The site on pyrroloquinoline quinone biosynthesis protein D from Paracoccus sanguinis posed a problem of mixed chemistry. Its strands displayed greasy leucine, valine and methionine side chains among arginines, acids and backbone polar groups, so a binder had to cover nonpolar surface without stranding charges or hydrogen-bonding groups. Every structure here, and every gain, loss or lack of change, was estimated by computation rather than measured.

Target sequence: MSAALTDDGRATAGRADPSTASPAQAQPPAAGPGMGVTDRPVLPRGVRLHDDRVRGTKVLLGPETALMLDEIGAAIIAEIDGRRDVAEIGAALAGRYGADLDEVLPDIVEFLADMAGRRLVDQA

Starting 68-residue minibinder: SPSEDREYYIYIDYDRENNELTFRLFVGPKGAPPGVELPLVEKLTLSDYDSLDDFIEAIEETIEEYVQ

Predicted complex (target, then binder):
Amino acid sequence: MSAALTDDGRATAGRADPSTASPAQAQPPAAGPGMGVTDRPVLPRGVRLHDDRVRGTKVLLGPETALMLDEIGAAIIAEIDGRRDVAEIGAALAGRYGADLDEVLPDIVEFLADMAGRRLVDQA
Amino acid sequence: SPSEDREYYIYIDYDRENNELTFRLFVGPKGAPPGVELPLVEKLTLSDYDSLDDFIEAIEETIEEYVQ
Repeated sequence: MSAALTDDGRATAGRADPSTASPAQAQPPAAGPGMGVTDRPVLPRGVRLHDDRVRGTKVLLGPETALMLDEIGAAIIAEIDGRRDVAEIGAALAGRYGADLDEVLPDIVEFLADMAGRRLVDQA
Repeated sequence: SPSEDREYYIYIDYDRENNELTFRLFVGPKGAPPGVELPLVEKLTLSDYDSLDDFIEAIEETIEEYVQ
């Protein structure tokens, strides 16, 4: 039970297998109008990024779900502070990873829009 | 086959603002890939119990029920 004693914030569940959603079904918008470069993302109450060291994975934990994240998704979530907008977050990530902001910013917007559609990220 | 391998994901978290300790048990495929959401199987909250000892016992019983 070693993983059972980690502190701070945990996240939620949606459908049992969201990866089975298809284009023919209603999906959250990948780049919805509610998450643009000037919006300030915030983690909703009860939503936290967790490092599952037993499995070597990153997890976005909410009250009723756990969303598995890759390293990039986790890095984006980790930059959310409720103060910076998406453009500022993107610039910080681009600088940290030596990436071209113009290339990565659309992916960051798409990821955050997806998280907003899952109700795992809000706008401040 | 990977689709038949199931795993239990256990997370305990402390909410400082509400002084609340919560145990959550999820189930999903072994090595669930990024983008997979795991459904919650059981949630135990410290404030629902008379003592920490009772809460821990409930956790142990939950683990025995699902992990075995």

The binder's first strand lay against the target's His50, Asp52, Arg55 and Leu61. Its third strand formed backbone hydrogen bonds with the target's Ala66 and Met68. Each mutant was compared with the parent sequence, meaning the best design up to that point.

The first mutant, Glu37Tyr, replaced a third-strand glutamate that formed a salt bridge with the target's Arg118. It was predicted to weaken binding greatly, and no reliable bound arrangement emerged. Tyrosine cannot supply the negative charge, which suggested that the ion pair mattered, although the ring's bulk may also have interfered.

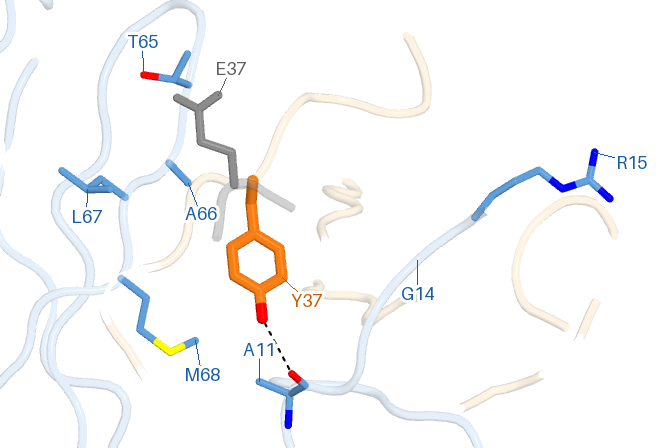
Glu37Tyr near the target's Thr65 to Met68, with the old side chain gray, the new one orange and target residues blue. Only one of the repeated predictions is pictured each time, with dashes for its possible hydrogen bonds; the text counts only contacts that most of the models share.

Tyr9Phe and Val36Leu altered a ring resting on the target's Arg55 and a residue whose backbone paired with the target's Met68. Predicted affinity stayed about level, and the parent was kept. The binder shifted, with Phe9 touching both Arg55 and Met68 and Leu36 preserving the pairing. The hydroxyl at position 9 appeared dispensable.

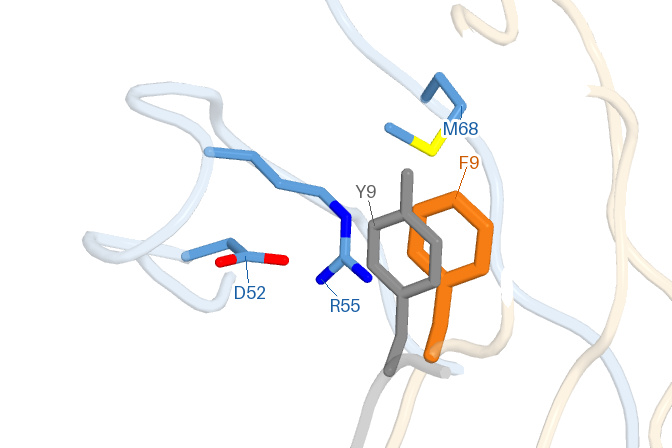
Tyr9Phe beside the target's Asp52, Arg55 and Met68.

Ile12Ala, in the first strand, and Arg16Pro, in the following loop, changed residues with no persistent target contact. The modelled interaction got stronger, and this mutant became the parent sequence. Neither new residue engaged the target, but the binder settled differently. Its Leu40 gained a backbone hydrogen bond with the target's Glu64, its Glu37 bonded to Thr65, and its Arg24 switched from the backbone of Pro63 to that of Gly62. An indirect effect on the binder's shape was plausible, though neither mutation could be credited alone.

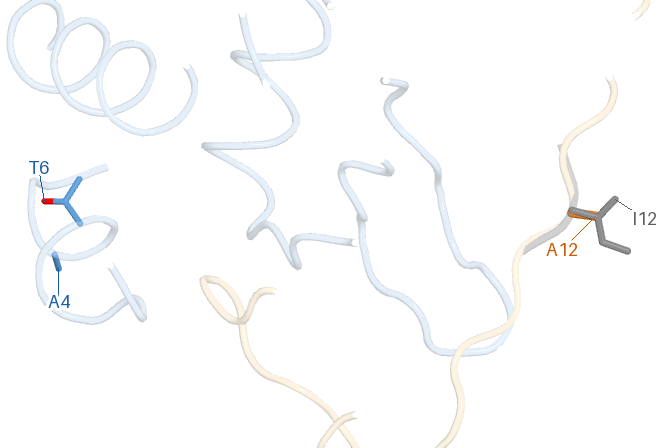
Ile12Ala with the target's Ala4 and Thr6.

Tyr9Asp removed the ring that now lay against the target's Arg55 and Met68. The result was a large predicted loss, with no dependable model of the complex. An acid might have seemed a natural partner for arginine, but the earlier tolerance of phenylalanine suggested that this position needed a broad, nonpolar face.

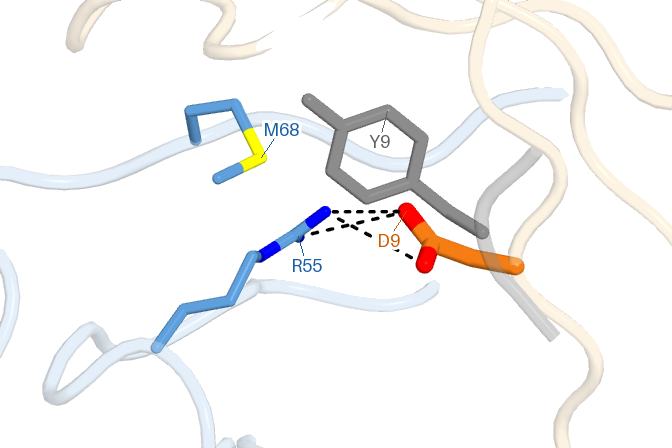
Tyr9Asp beside the target's Arg55 and Met68.

Asn18Tyr changed a loop residue without a lasting target contact, while Val36Thr changed the backbone partner of the target's Met68. Together they were expected to enhance affinity, and both were carried forward. Tyr18 lay against the target's Arg45, and Thr36 kept the strand pairing. The binder's Tyr14 gained a backbone hydrogen bond, and its Asp15 a salt bridge, with the target's Arg48, while the bonds to Gly62 and Thr65 lapsed. The wider interface probably explained the gain, but the two mutations' shares were unresolved.

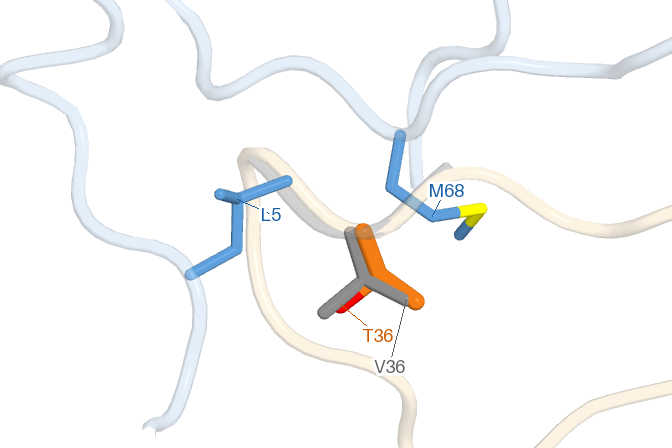
Val36Thr near the target's Leu5 and Met68.

Tyr8Gln and Tyr11Ile both fell in the first strand. Tyr8 made a backbone hydrogen bond to the target's Arg55, while Tyr11 covered the target's His50, Asp52, Val59 and Leu61 and hydrogen-bonded to Asp52. The modelled interaction got much weaker. Gln8 kept its bond, but Ile11 reached only Leu61, and the Arg48 links from binder residues 14 and 15 disappeared. Position 11 was the likelier cause, since isoleucine lacks both tyrosine's reach and its hydroxyl.

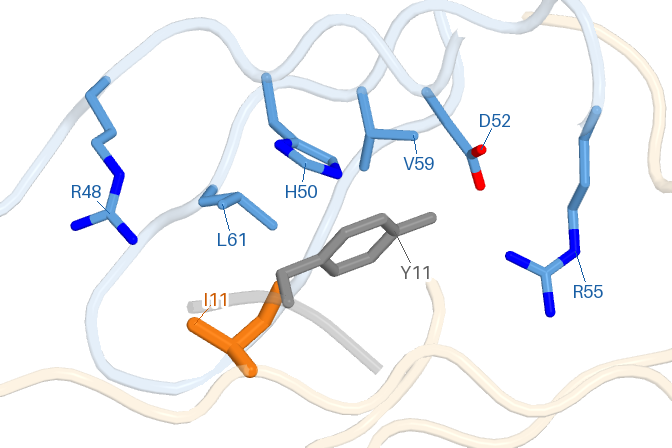
Tyr11Ile among the target's His50, Asp52, Val59 and Leu61.

Tyr11His changed the same residue, alongside Leu38Gly, which removed a side chain nestled against the target's Ala66 and Met68 at a position backbone-paired with Ala66. This mutant was expected to reduce affinity sharply and could not be placed reliably on the target. Histidine is shorter and more polar than tyrosine, and glycine gives up nonpolar contact while loosening a strand, so either could have been responsible.

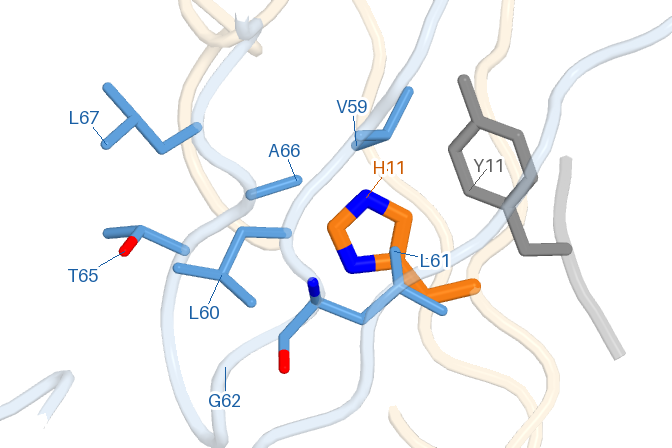
Tyr11His, laid onto the parent's pose, near the target's Val59, Leu61 and Ala66.

Pro34Asn replaced a loop proline lying against the target's Leu69 and Asp70, and Thr36Val restored the original backbone partner of Met68. A predicted loss followed. Asn34 retained proline's contacts and added a hydrogen bond to the Asp70 backbone, while Val36 stayed paired. However, the binder moved, and its residues 14, 15 and 18 lost their hold on the target's Arg48 and Arg45. The new bonds, including one from the binder's Ala12 to Arg48, apparently did not compensate.

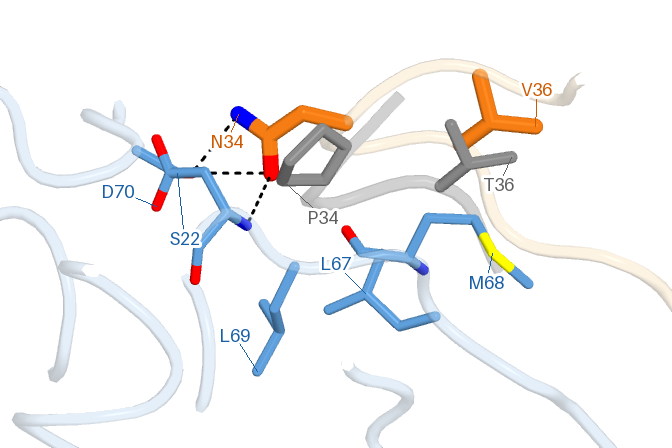
Pro34Asn and Thr36Val, with the old binder laid onto the new pose, near the target's Met68, Leu69 and Asp70.

Glu7Arg reversed the charge of a salt-bridge partner of the target's Arg55, and Ala32Arg enlarged a loop residue that grazed the target's Met68. The pair was predicted to weaken binding severely. Arg7 made no stable contact, Arg32 lay on Met68 with its charge close to Arg55, and the binder's Tyr8 lost its backbone bond to Arg55. Attraction had probably given way to repulsion.

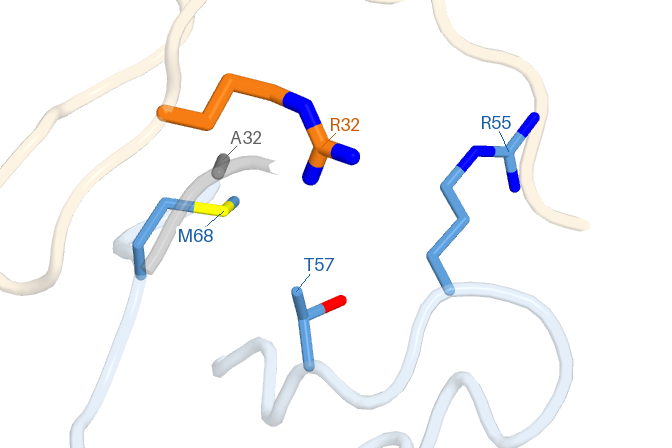
Ala32Arg near the target's Arg55, Thr57 and Met68.

Tyr11Phe removed the hydroxyl from the ring that bonded to the target's Asp52, and Tyr14Gly changed the residue whose backbone held the target's Arg48. The modelled interaction got weaker. Of tyrosine's partners, Phe11 kept only Leu61, while Gly14 disengaged and the binder's Asp15 lost its salt bridge. The hydroxyl may have positioned the ring, although a more flexible strand could also have explained the loss.

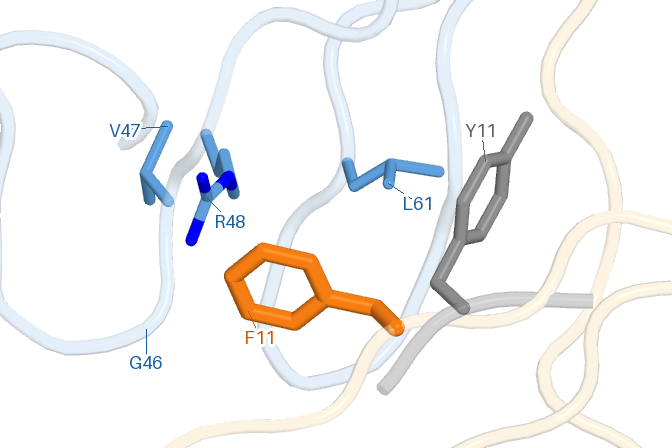
Tyr11Phe, with the old binder laid onto the new pose, near the target's Arg48 and Leu61.

Pro33Met and Thr36Tyr altered a loop residue that brushed the target's Met68 and the strand residue paired with it. They were expected to reduce affinity. The binder shifted, yet Met33 remained marginal and Tyr36 kept the backbone bond, so the contacts offered no clear explanation.

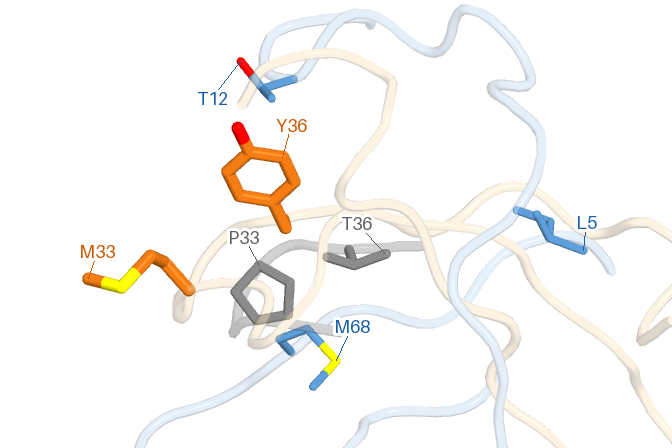
Thr36Tyr and Pro33Met near the target's Leu5, Thr12 and Met68.

Arg24Tyr replaced a second-strand arginine that by now only skimmed the target's Gly46, Leu61 and Gly62. This single mutation gave a large predicted gain and entered the parent sequence. Tyr24 settled against Leu61, and the binder's Asp13 now touched Leu61 and His50, hydrogen-bonding to the latter. A neutral ring probably suited the leucine better than a flexible, charged side chain, and may have helped seat the neighbouring strand.

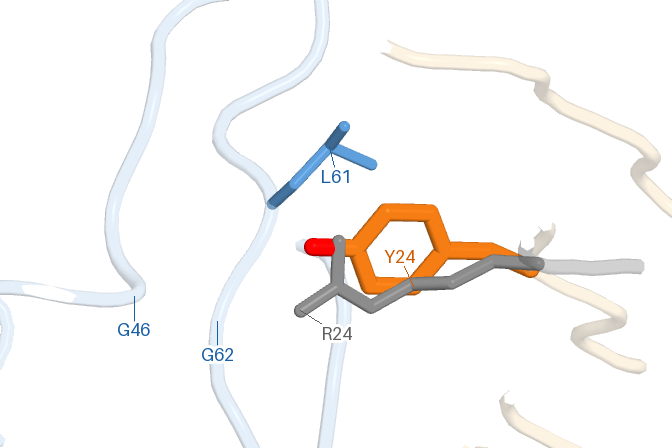
Arg24Tyr beside the target's Gly46, Leu61 and Gly62.

Lys43Arg changed a fourth-strand lysine in glancing contact with the target's Pro63. Predicted binding was essentially unchanged, and the mutation was not adopted. Arg43 hydrogen-bonded to the Pro63 backbone, but such a peripheral bond may merely have replaced one to water.

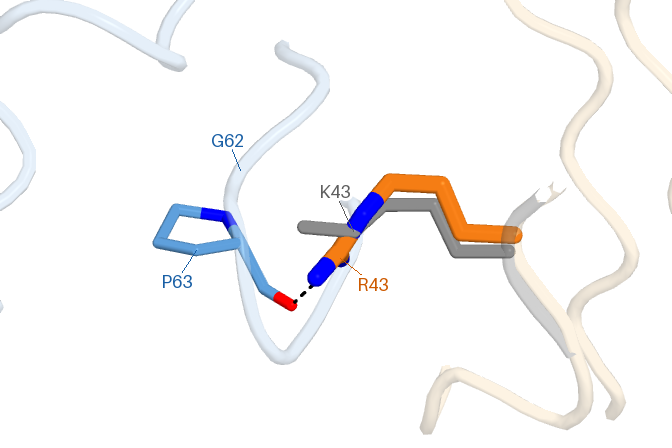
Lys43Arg beside the target's Gly62 and Pro63.

Leu40Phe enlarged a loop residue that rested on the target's Glu64 and paired with its backbone. The modelled interaction held about steady, so leucine stayed. Phe40 kept the bond and spread across the target's Leu61 and Pro63 to Ala66, but the binder's Phe26 lost Leu61 and Thr65, and its Leu38 lost side-chain contact with Ala66. Despite extra contact around the target's Met68, the ring seemed mostly to take over surface already covered.

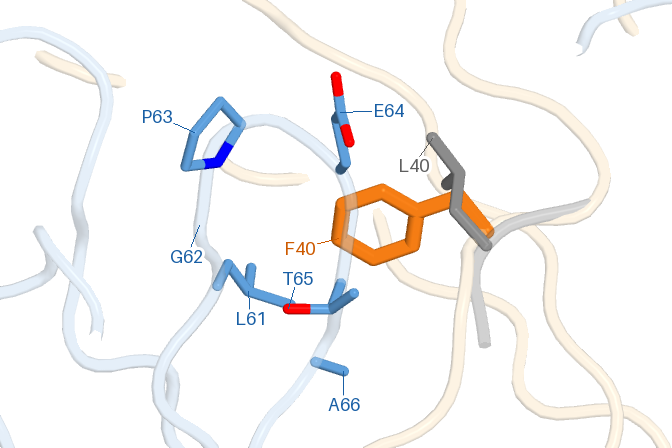
Leu40Phe, with the old binder laid onto the new pose, along the target's Leu61 to Ala66.

Glu17Arg changed a loop residue with no regular target partner and was combined with Lys43Arg near the target's Pro63. There was no appreciable predicted gain or loss, and the parent stood. Arg17 bonded to the backbone of the target's Leu43, Pro44 and Val47, Arg43 again reached Pro63, and the binder's Glu20 paired with the target's Arg45. Losing the salt bridge from the binder's Asp15 to Arg48 may have offset these additions.

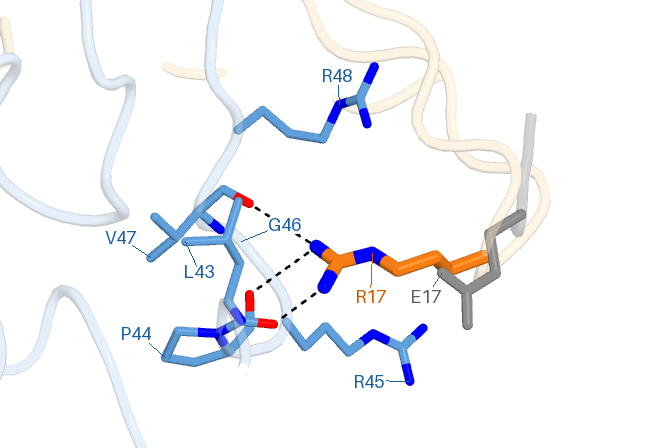
Glu17Arg beside the target's Leu43 to Arg48.

Pro34Ser replaced the proline against the target's Leu69 and Asp70. It was expected to leave affinity much the same and was not retained. Serine kept both contacts, suggesting that the proline ring was not essential.

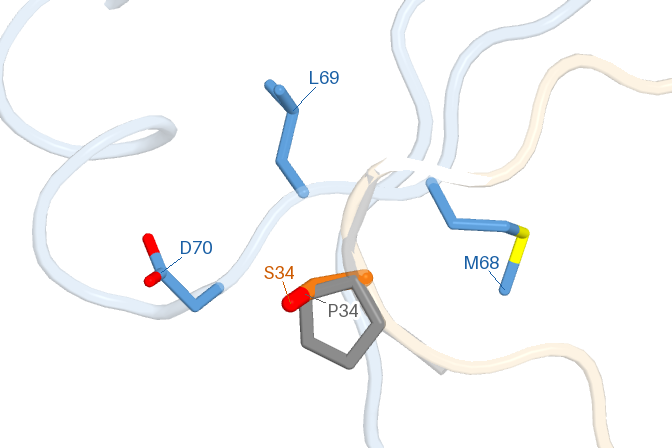
Pro34Ser near the target's Met68, Leu69 and Asp70.

Lys43Arg, at the edge of the target's Pro63, was also paired with Glu57Arg, at a helix position with no sustained target contact. The predicted effect was neutral, and the parent remained. Arg43 again engaged Pro63 and Arg57 found no target partner, consistent with neither position carrying the interface.

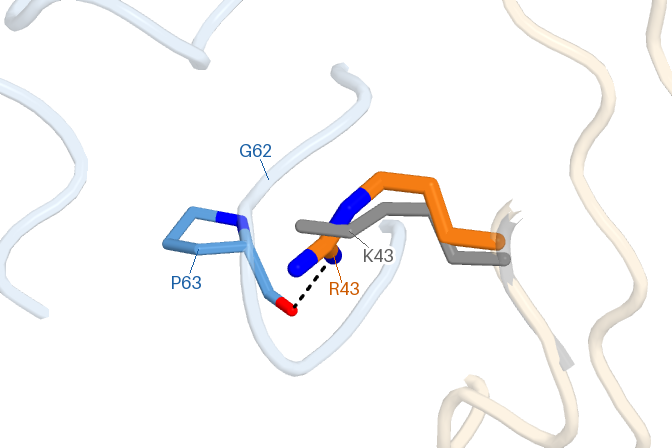
Lys43Arg next to the target's Gly62 and Pro63.

The best design carried Ile12Ala, Arg16Pro, Asn18Tyr, Arg24Tyr and Val36Thr. It was predicted to bind much more strongly than the starting minibinder, with a confidently modelled interface.

Final sequence: SPSEDREYYIYADYDPEYNELTFYLFVGPKGAPPGTELPLVEKLTLSDYDSLDDFIEAIEETIEEYVQ

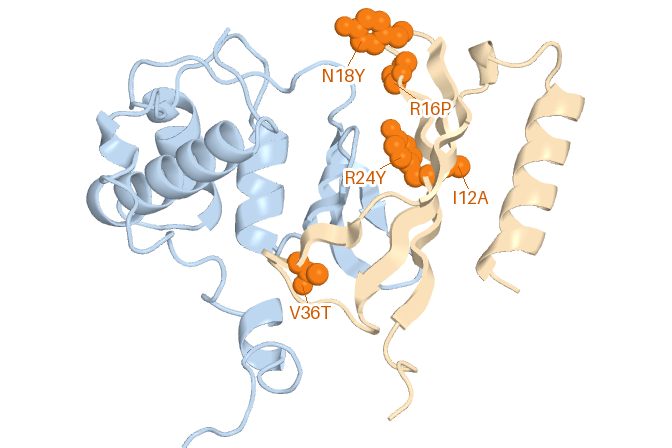
The final complex, with the target pale blue, the binder pale orange and side chains that differ from the start as orange spheres.

The predictions favored a binder that paired its backbone with the target's Glu64, Ala66 and Met68 and placed aromatic rings on the adjoining surface. The clearest preferences were tyrosine at binder position 24, against the target's Leu61, and a ring at 9, against Arg55. Tyrosine at 11, spanning the target's His50, Asp52, Val59 and Leu61, also looked important, although it was never changed alone. Tyr18 and Thr36 were favored as a pair, as were Ala12 and Pro16.

The models also favored acids facing the target's arginines: binder Glu7 at Arg55, Asp13 and Asp15 at Arg48, and Glu37 at Arg118. They argued against positive charge near Arg55, an acid at 9, tyrosine at 37 and, less certainly, glycine at 14 or 38. Extra peripheral hydrogen bonds and bulk over already covered surface brought no predicted benefit.